# Fitting a nanobody to a mixed surface on glutaredoxin

How do you cover an oily patch when it is ringed with charges? That is the problem at this site on a eukaryotic glutaredoxin. Its helices expose leucine, phenylalanine, valine and methionine, with acids, lysines and polar loops close by, and a binder has to accommodate them all.

Here is the target: MADEEALKAAYSAKVVVLYTSYVSNQLFEVAWRKLETTLDGRRVAFTKIDGAAPEHKALRTKLWEISGKRDYPQVFVDGAYQGGMDDIQELIESGQFNDIFGKYVEQ

And here is our starting nanobody: QVQLQESGGGLVQPGGSLRLSCAASGSTFSTYAFGWYRQAPGKQRELVAAIFPKGTTHYADSVKGRFTISRDNAKNTVYLQMNSLKPEDTAVYYCTALDMDELEDYWGQGTQVTVSS

Every structure and every effect on binding here is computed by a predictive model, not measured. Numbering runs sequentially along each chain, without an antibody scheme.

At the outset, the binder's CDR2 lies against the target's helices, while CDR3 reaches target Asn25, Phe28 and Tyr72. Each step mutates the best design so far, which we'll call the parent sequence.

## Step 1: G35A and H58Y

Under G35A and H58Y, the interface is predicted to become much stronger. In CDR1, Ala35 rests against target Leu27, which glycine only grazed. In CDR2, Tyr58 keeps histidine's contact with target Val30, though here not with Lys34. Binder Asp101 gains a salt bridge to target Lys69, while hydrogen bonds to target Asn25 and Gln26 disappear. Better nonpolar packing may outweigh those losses, but we can't divide the credit. Both mutations carry forward.

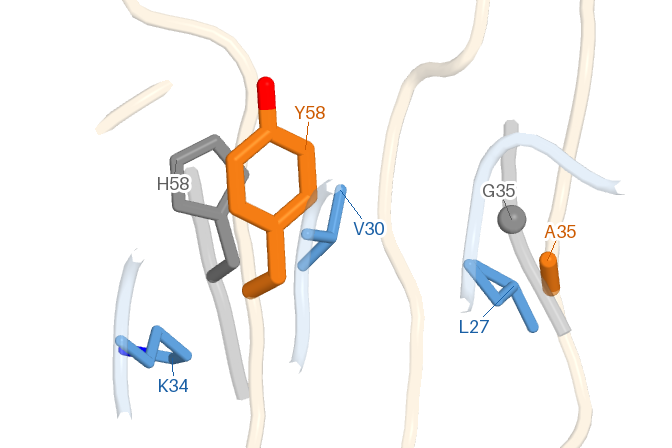
G35A and H58Y beside target Leu27, Val30 and Lys34, with old side chains gray, new ones orange and target residues blue. In every panel, a dashed line is a polar contact in that particular model; the description keeps to bonds found in a majority of the models.

## Step 2: A35Y

With A35Y, the modelled association seems to deteriorate sharply. Alanine sat against target Leu27, and with tyrosine the binder can't be placed reliably. Presumably a space that takes a methyl group has no room for a ring. We keep Ala35.

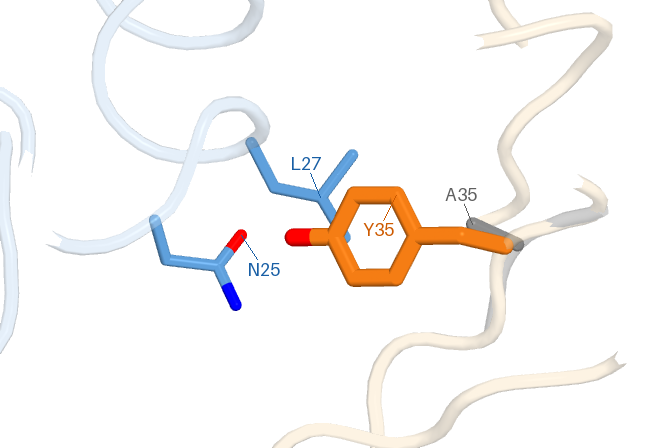
A35Y laid onto the earlier pose, near target Asn25 and Leu27.

## Step 3: A33R and G55D

What A33R and G55D produce is far weaker predicted binding. In the parent sequence, CDR1's Ala33 just brushes target Leu27, and CDR2's Gly55 brushes target Asp86. A bulky charge near leucine and an acid near an acid could each be costly, but we have no trustworthy pose to check. Neither stays.

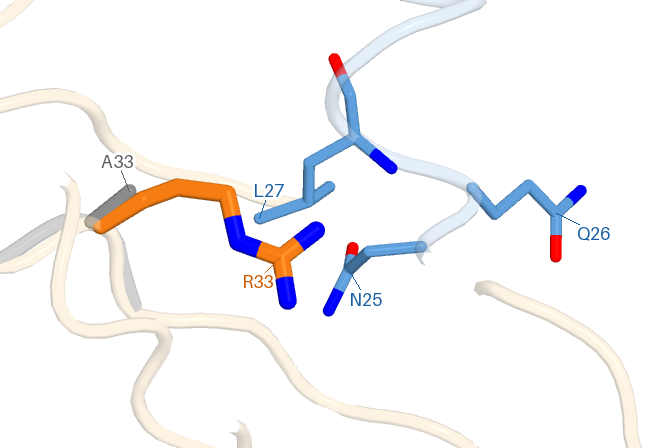
A33R laid onto the earlier pose, near target Asn25, Gln26 and Leu27.

## Step 4: T56V and D105S

In the T56V and D105S variant, the computed interaction is strengthened. Val56 in CDR2 keeps threonine's packing with target Lys34 and Met85 and extends it to Asp86 and Gln89. A methyl in place of a hydroxyl may suit the carbon portions of those residues. In CDR3, Ser105 hardly reaches target Asn25, like the aspartate it replaces, though removing a charge could matter too. Both join the parent sequence.

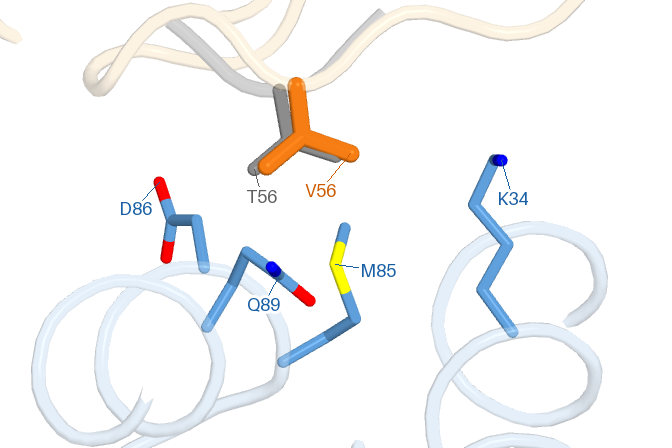
T56V among target Lys34, Met85, Asp86 and Gln89.

## Step 5: P53I and V56T

With P53I and V56T, the binder is expected to grip the target much worse. Both CDR2 residues gain hydrogen bonds to target Asp86, Ile53 through its backbone where proline made little contact. But Thr56 packs less widely than valine, and binder Asp101 loses its salt bridge to target Lys69. Removing proline may also loosen the loop. We drop both.

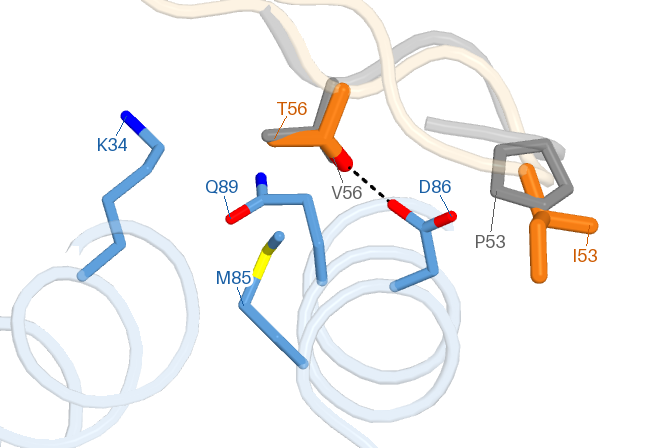
P53I and V56T with target Lys34, Met85, Asp86 and Gln89.

## Step 6: Y58L

Carrying Y58L, the binder is greatly impaired in predicted binding relative to the parent sequence. Leucine touches target Lys34 as well as Val30, but look at its neighbors. Binder Ala35 leaves target Leu27, binder Phe52 leaves target Val30, and binder Thr57 loses its backbone hydrogen bond to target Lys34. Tyrosine may help seat this whole face, and it stays.

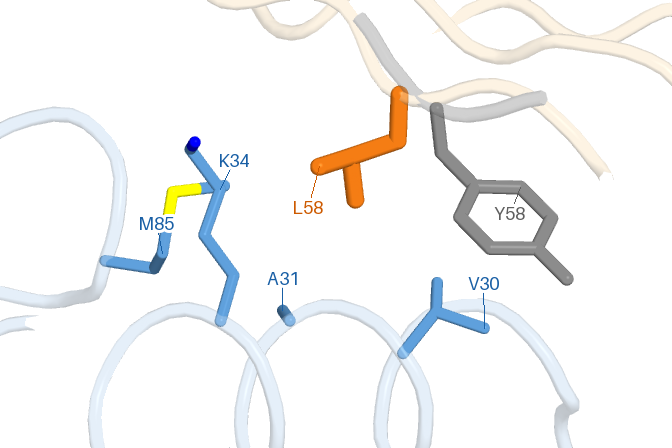
Y58L beside target Val30, Ala31, Lys34 and Met85.

## Step 7: L103H

Under L103H, the modelled interface becomes stronger. In CDR3, leucine lay against target Phe28, Arg70 and Asp71. Histidine meets the rings of target Phe28 and Tyr72 and hydrogen-bonds to the backbone of Arg70, as binder Asp101 now does too. A polar ring plausibly suits this boundary between aromatic side chains and exposed backbone. His103 carries forward.

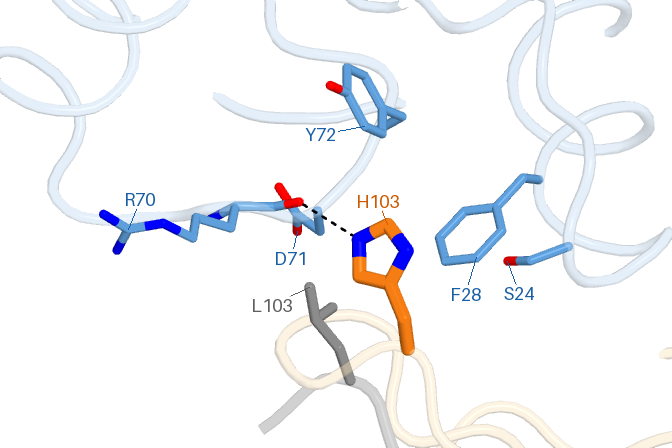
L103H among target Phe28, Arg70, Asp71 and Tyr72.

## Step 8: M100I

With M100I, the computed association seems to deteriorate badly. This CDR3 side chain moves from target Phe28 to Asp71, and binder Asp101 loses its hydrogen bonds to the target backbone at Arg70 and Asp71. Branching close to the main chain may distort the loop. We keep methionine.

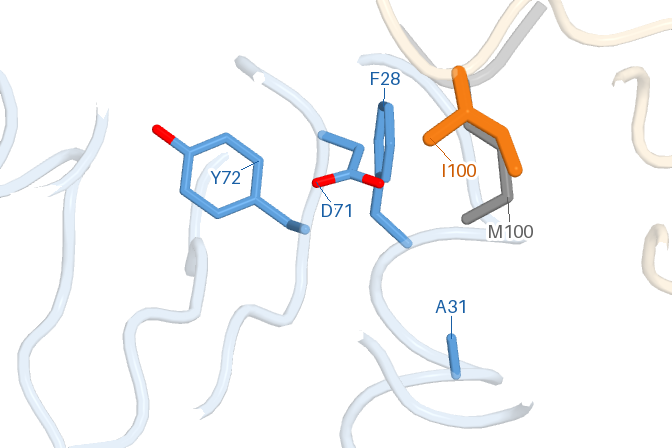
M100I near target Phe28, Ala31, Asp71 and Tyr72.

## Step 9: D101N and H103I

What D101N and H103I produce is weaker predicted binding. Asn101 gives up aspartate's bonds to the target backbone and only skims target Lys69. Ile103 still touches target Phe28, but its side chain can't hydrogen-bond to Arg70. Either loss could loosen CDR3, and the parent sequence stands.

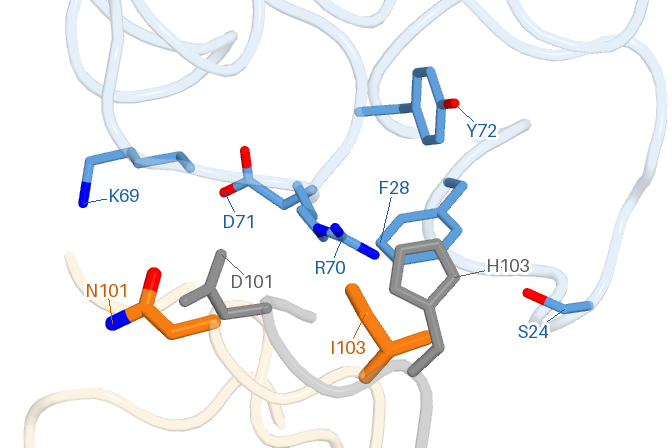
D101N and H103I with target Phe28 and the loop from Lys69 to Tyr72.

## Step 10: V56F and H103F

In the V56F and H103F variant, the modelled interaction is greatly weakened. Phe56 retains target Lys34 and Met85 but loses valine's contacts with Asp86 and Gln89. Next door, binder Thr57 loses its hydrogen bond, so the ring may be crowding CDR2. Phe103 keeps histidine's aromatic partners without the bond to target Arg70. Neither is kept.

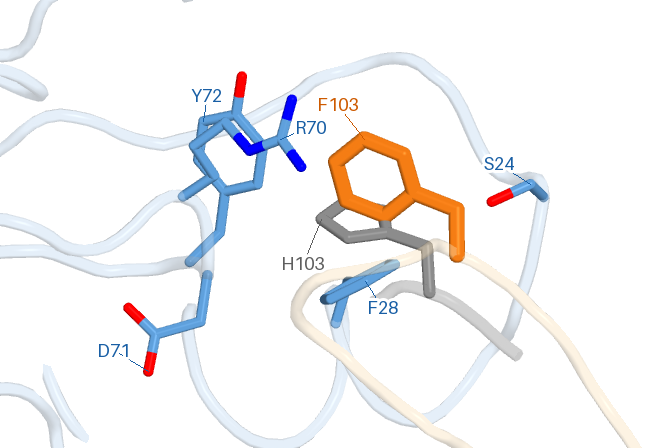
H103F beside target Phe28, Arg70, Asp71 and Tyr72.

## Step 11: A50I and F52T

With A50I and F52T, the binder is predicted to grip far worse, and its placement becomes uncertain. In the parent sequence both CDR2 residues touch target Leu27, and Phe52 also spans target Val30, Ala31 and Met85. Threonine probably can't cover that patch, and isoleucine may crowd it. We keep the originals.

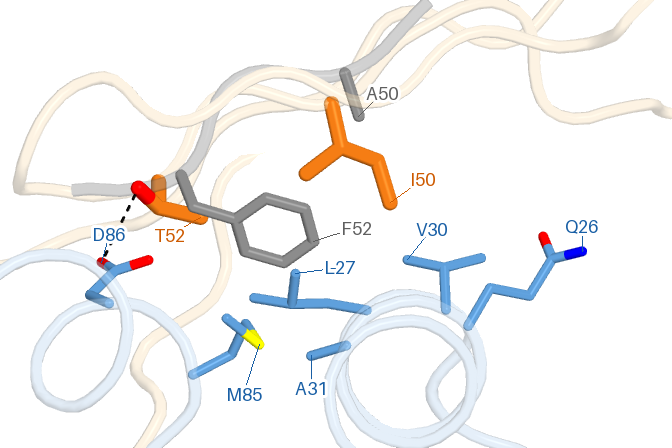
A50I and F52T with target Leu27, Val30, Ala31 and Met85.

## Step 12: A33R

Carrying A33R alone, the binder is severely impaired in computed binding. Where alanine grazed target Leu27, arginine forms a salt bridge with target Asp71. Meanwhile binder Ala50 and Phe52 come off Leu27, and binder Tyr58 loses a contact the parent sequence makes with target Lys34. The ion pair apparently can't pay for a large charged group beside the oily patch. Ala33 stays.

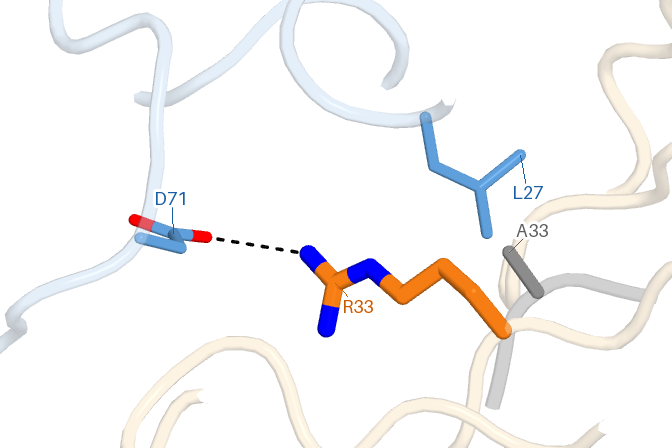
A33R with target Leu27 and Asp71.

## Step 13: A33V and L98M

Under A33V and L98M, the predicted interface becomes neither clearly stronger nor weaker. In CDR3, Met98 touches target Asn25, Leu27 and Phe28, just as leucine did. Val33 closes in on target Leu27 while binder Ala50 and Phe52 lose it, perhaps a roughly even trade. The parent sequence is unchanged.

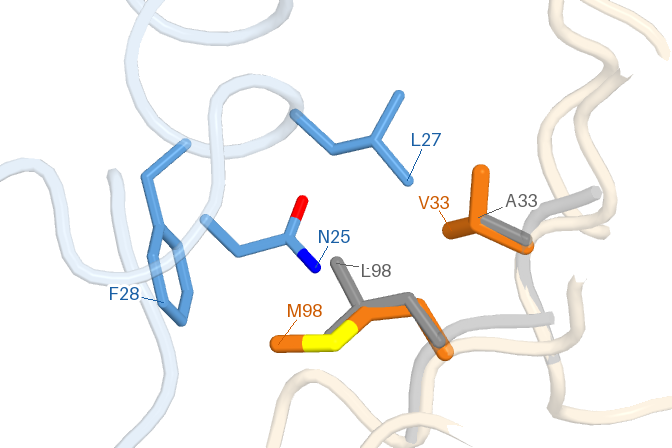
A33V and L98M beside target Asn25, Leu27 and Phe28.

## Step 14: L98Y and M100T

With L98Y and M100T, the modelled association seems to deteriorate steeply. Thr100 keeps methionine's contact with target Phe28, but Tyr98 loses leucine's. Binder Ala35, Leu47 and Ala50 all part from target Leu27. Tyrosine may wedge the surfaces apart, although this pair doesn't isolate it. We discard both.

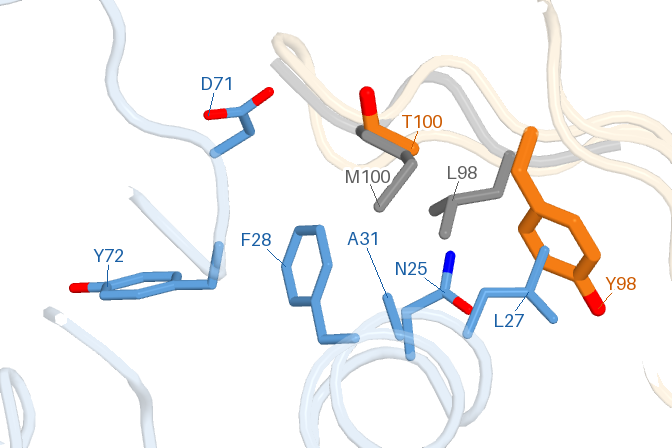
L98Y and M100T near target Asn25, Leu27, Phe28 and Tyr72.

## Step 15: Y58Q and M100S

What Y58Q and M100S produce is much weaker expected binding, with no dependable pose to inspect. Tyr58 had covered target Val30 and Lys34, and Met100 target Phe28. Smaller polar side chains probably give up packing in both loops, and neither is retained.

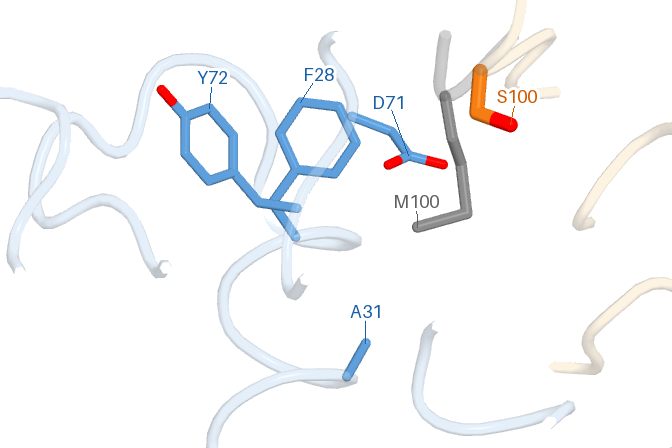
M100S near target Phe28, Ala31, Asp71 and Tyr72.

## Step 16: H103S and S105R

In the H103S and S105R variant, the computed interaction is greatly weakened. Ser103 scarcely reaches target Phe28 and loses Tyr72 and Arg70. Ser105 hydrogen-bonds to target Asn25 in the current parent sequence, whereas arginine only skims that region. One side chain may be too short and the other too long. Both are dropped.

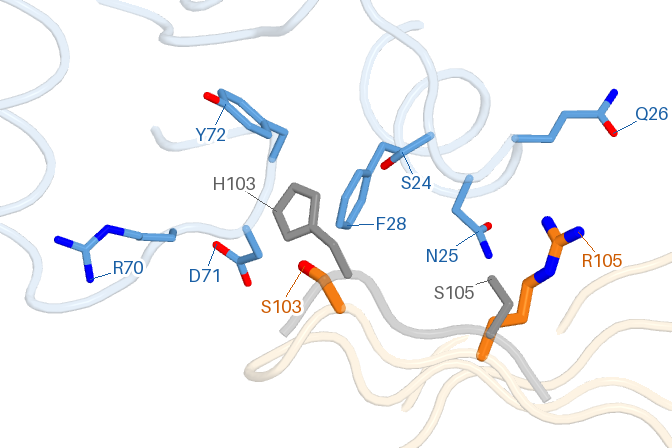
H103S and S105R with target Asn25, Phe28, Arg70 and Tyr72.

## Step 17: H103T

With H103T, the binder is predicted to grip the target worse. Threonine keeps target Phe28 but loses Tyr72 and the bond to Arg70, and binder Asp101 releases the target backbone. Polarity without histidine's reach seems insufficient, so His103 stays.

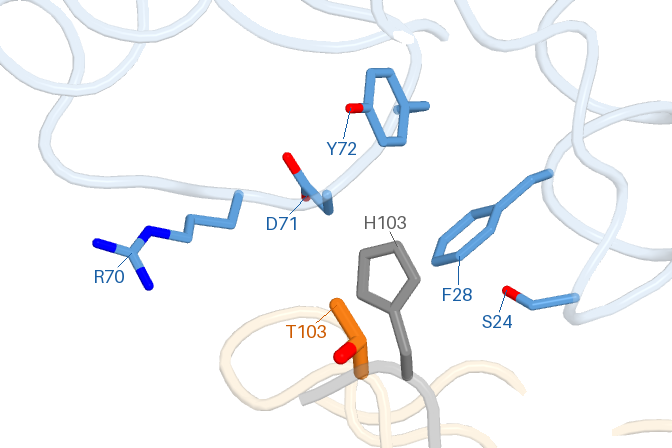
H103T beside target Phe28, Arg70, Asp71 and Tyr72.

## Step 18: S105T

Carrying S105T, the binder is essentially unchanged in modelled binding. Both side chains hydrogen-bond to target Asn25, and the extra methyl appears to make little difference. We stay with serine.

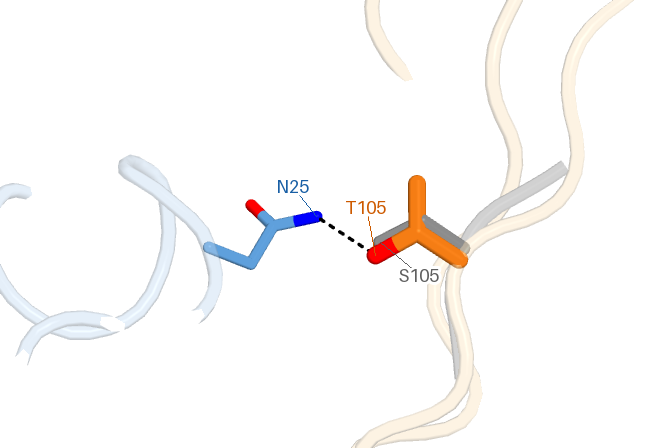
S105T next to target Asn25.

## Step 19: H103F

Under H103F alone, the predicted interface becomes weaker. Phenylalanine lies against target Phe28, Arg70 and Tyr72, but has no ring nitrogen to bond with the Arg70 backbone. That suggests histidine offers more than a flat surface, and we keep it.

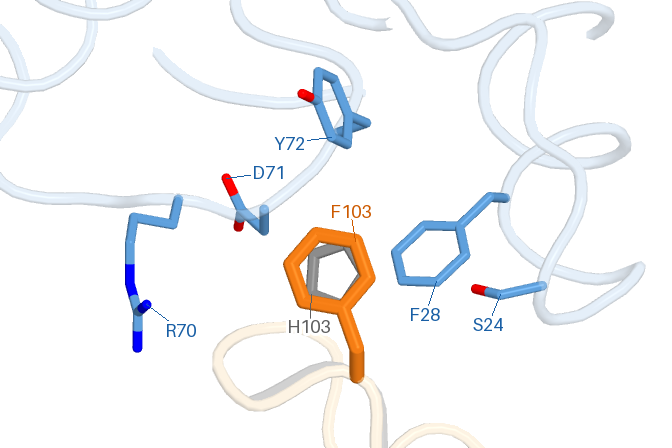
H103F among target Phe28, Arg70, Asp71 and Tyr72.

## What this target asks of a binder

The best design overall carries G35A, T56V, H58Y, L103H and D105S. It is predicted to bind far better than our starting nanobody, with a confidently modelled interface.

Here is its sequence: QVQLQESGGGLVQPGGSLRLSCAASGSTFSTYAFAWYRQAPGKQRELVAAIFPKGVTYYADSVKGRFTISRDNAKNTVYLQMNSLKPEDTAVYYCTALDMDEHESYWGQGTQVTVSS

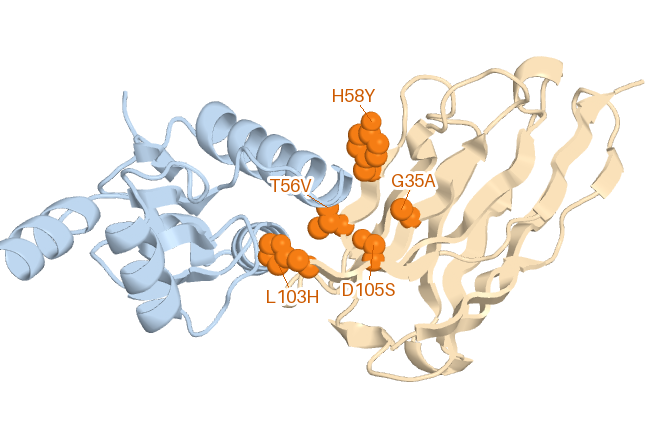
The final complex, with the target pale blue, the binder pale orange and side chains that differ from the start as orange spheres.

So what do the predictions favor? First, a snug nonpolar cover for target Leu27, supplied by binder Ala35, Leu47, Ala50, Phe52 and Leu98, with Met100 against target Phe28. Along target Val30, Lys34 and Met85, they favor aromatic rings at binder positions 52 and 58 and a compact valine at 56. Several of these preferences rest on paired mutations, so individual contributions remain uncertain.

Second, they favor well-placed polar groups at the rim. Histidine at binder position 103, which combines ring packing with a bond to the target backbone, beats leucine, threonine and phenylalanine in direct comparisons. Binder Asp101 holds the same loop despite the nearby charge of target Asp71, and either serine or threonine at 105 serves target Asn25. Binder Lys54 pairs with target Asp87 and Glu90, though no step tests it.

As for what to avoid, the predictions disfavor tyrosine at binder position 35, arginine at 33, leucine at 58 and isoleucine at 100, and possibly large rings at 56 and 98. On this surface, they favor a new hydrogen bond or salt bridge when the surrounding packing survives it.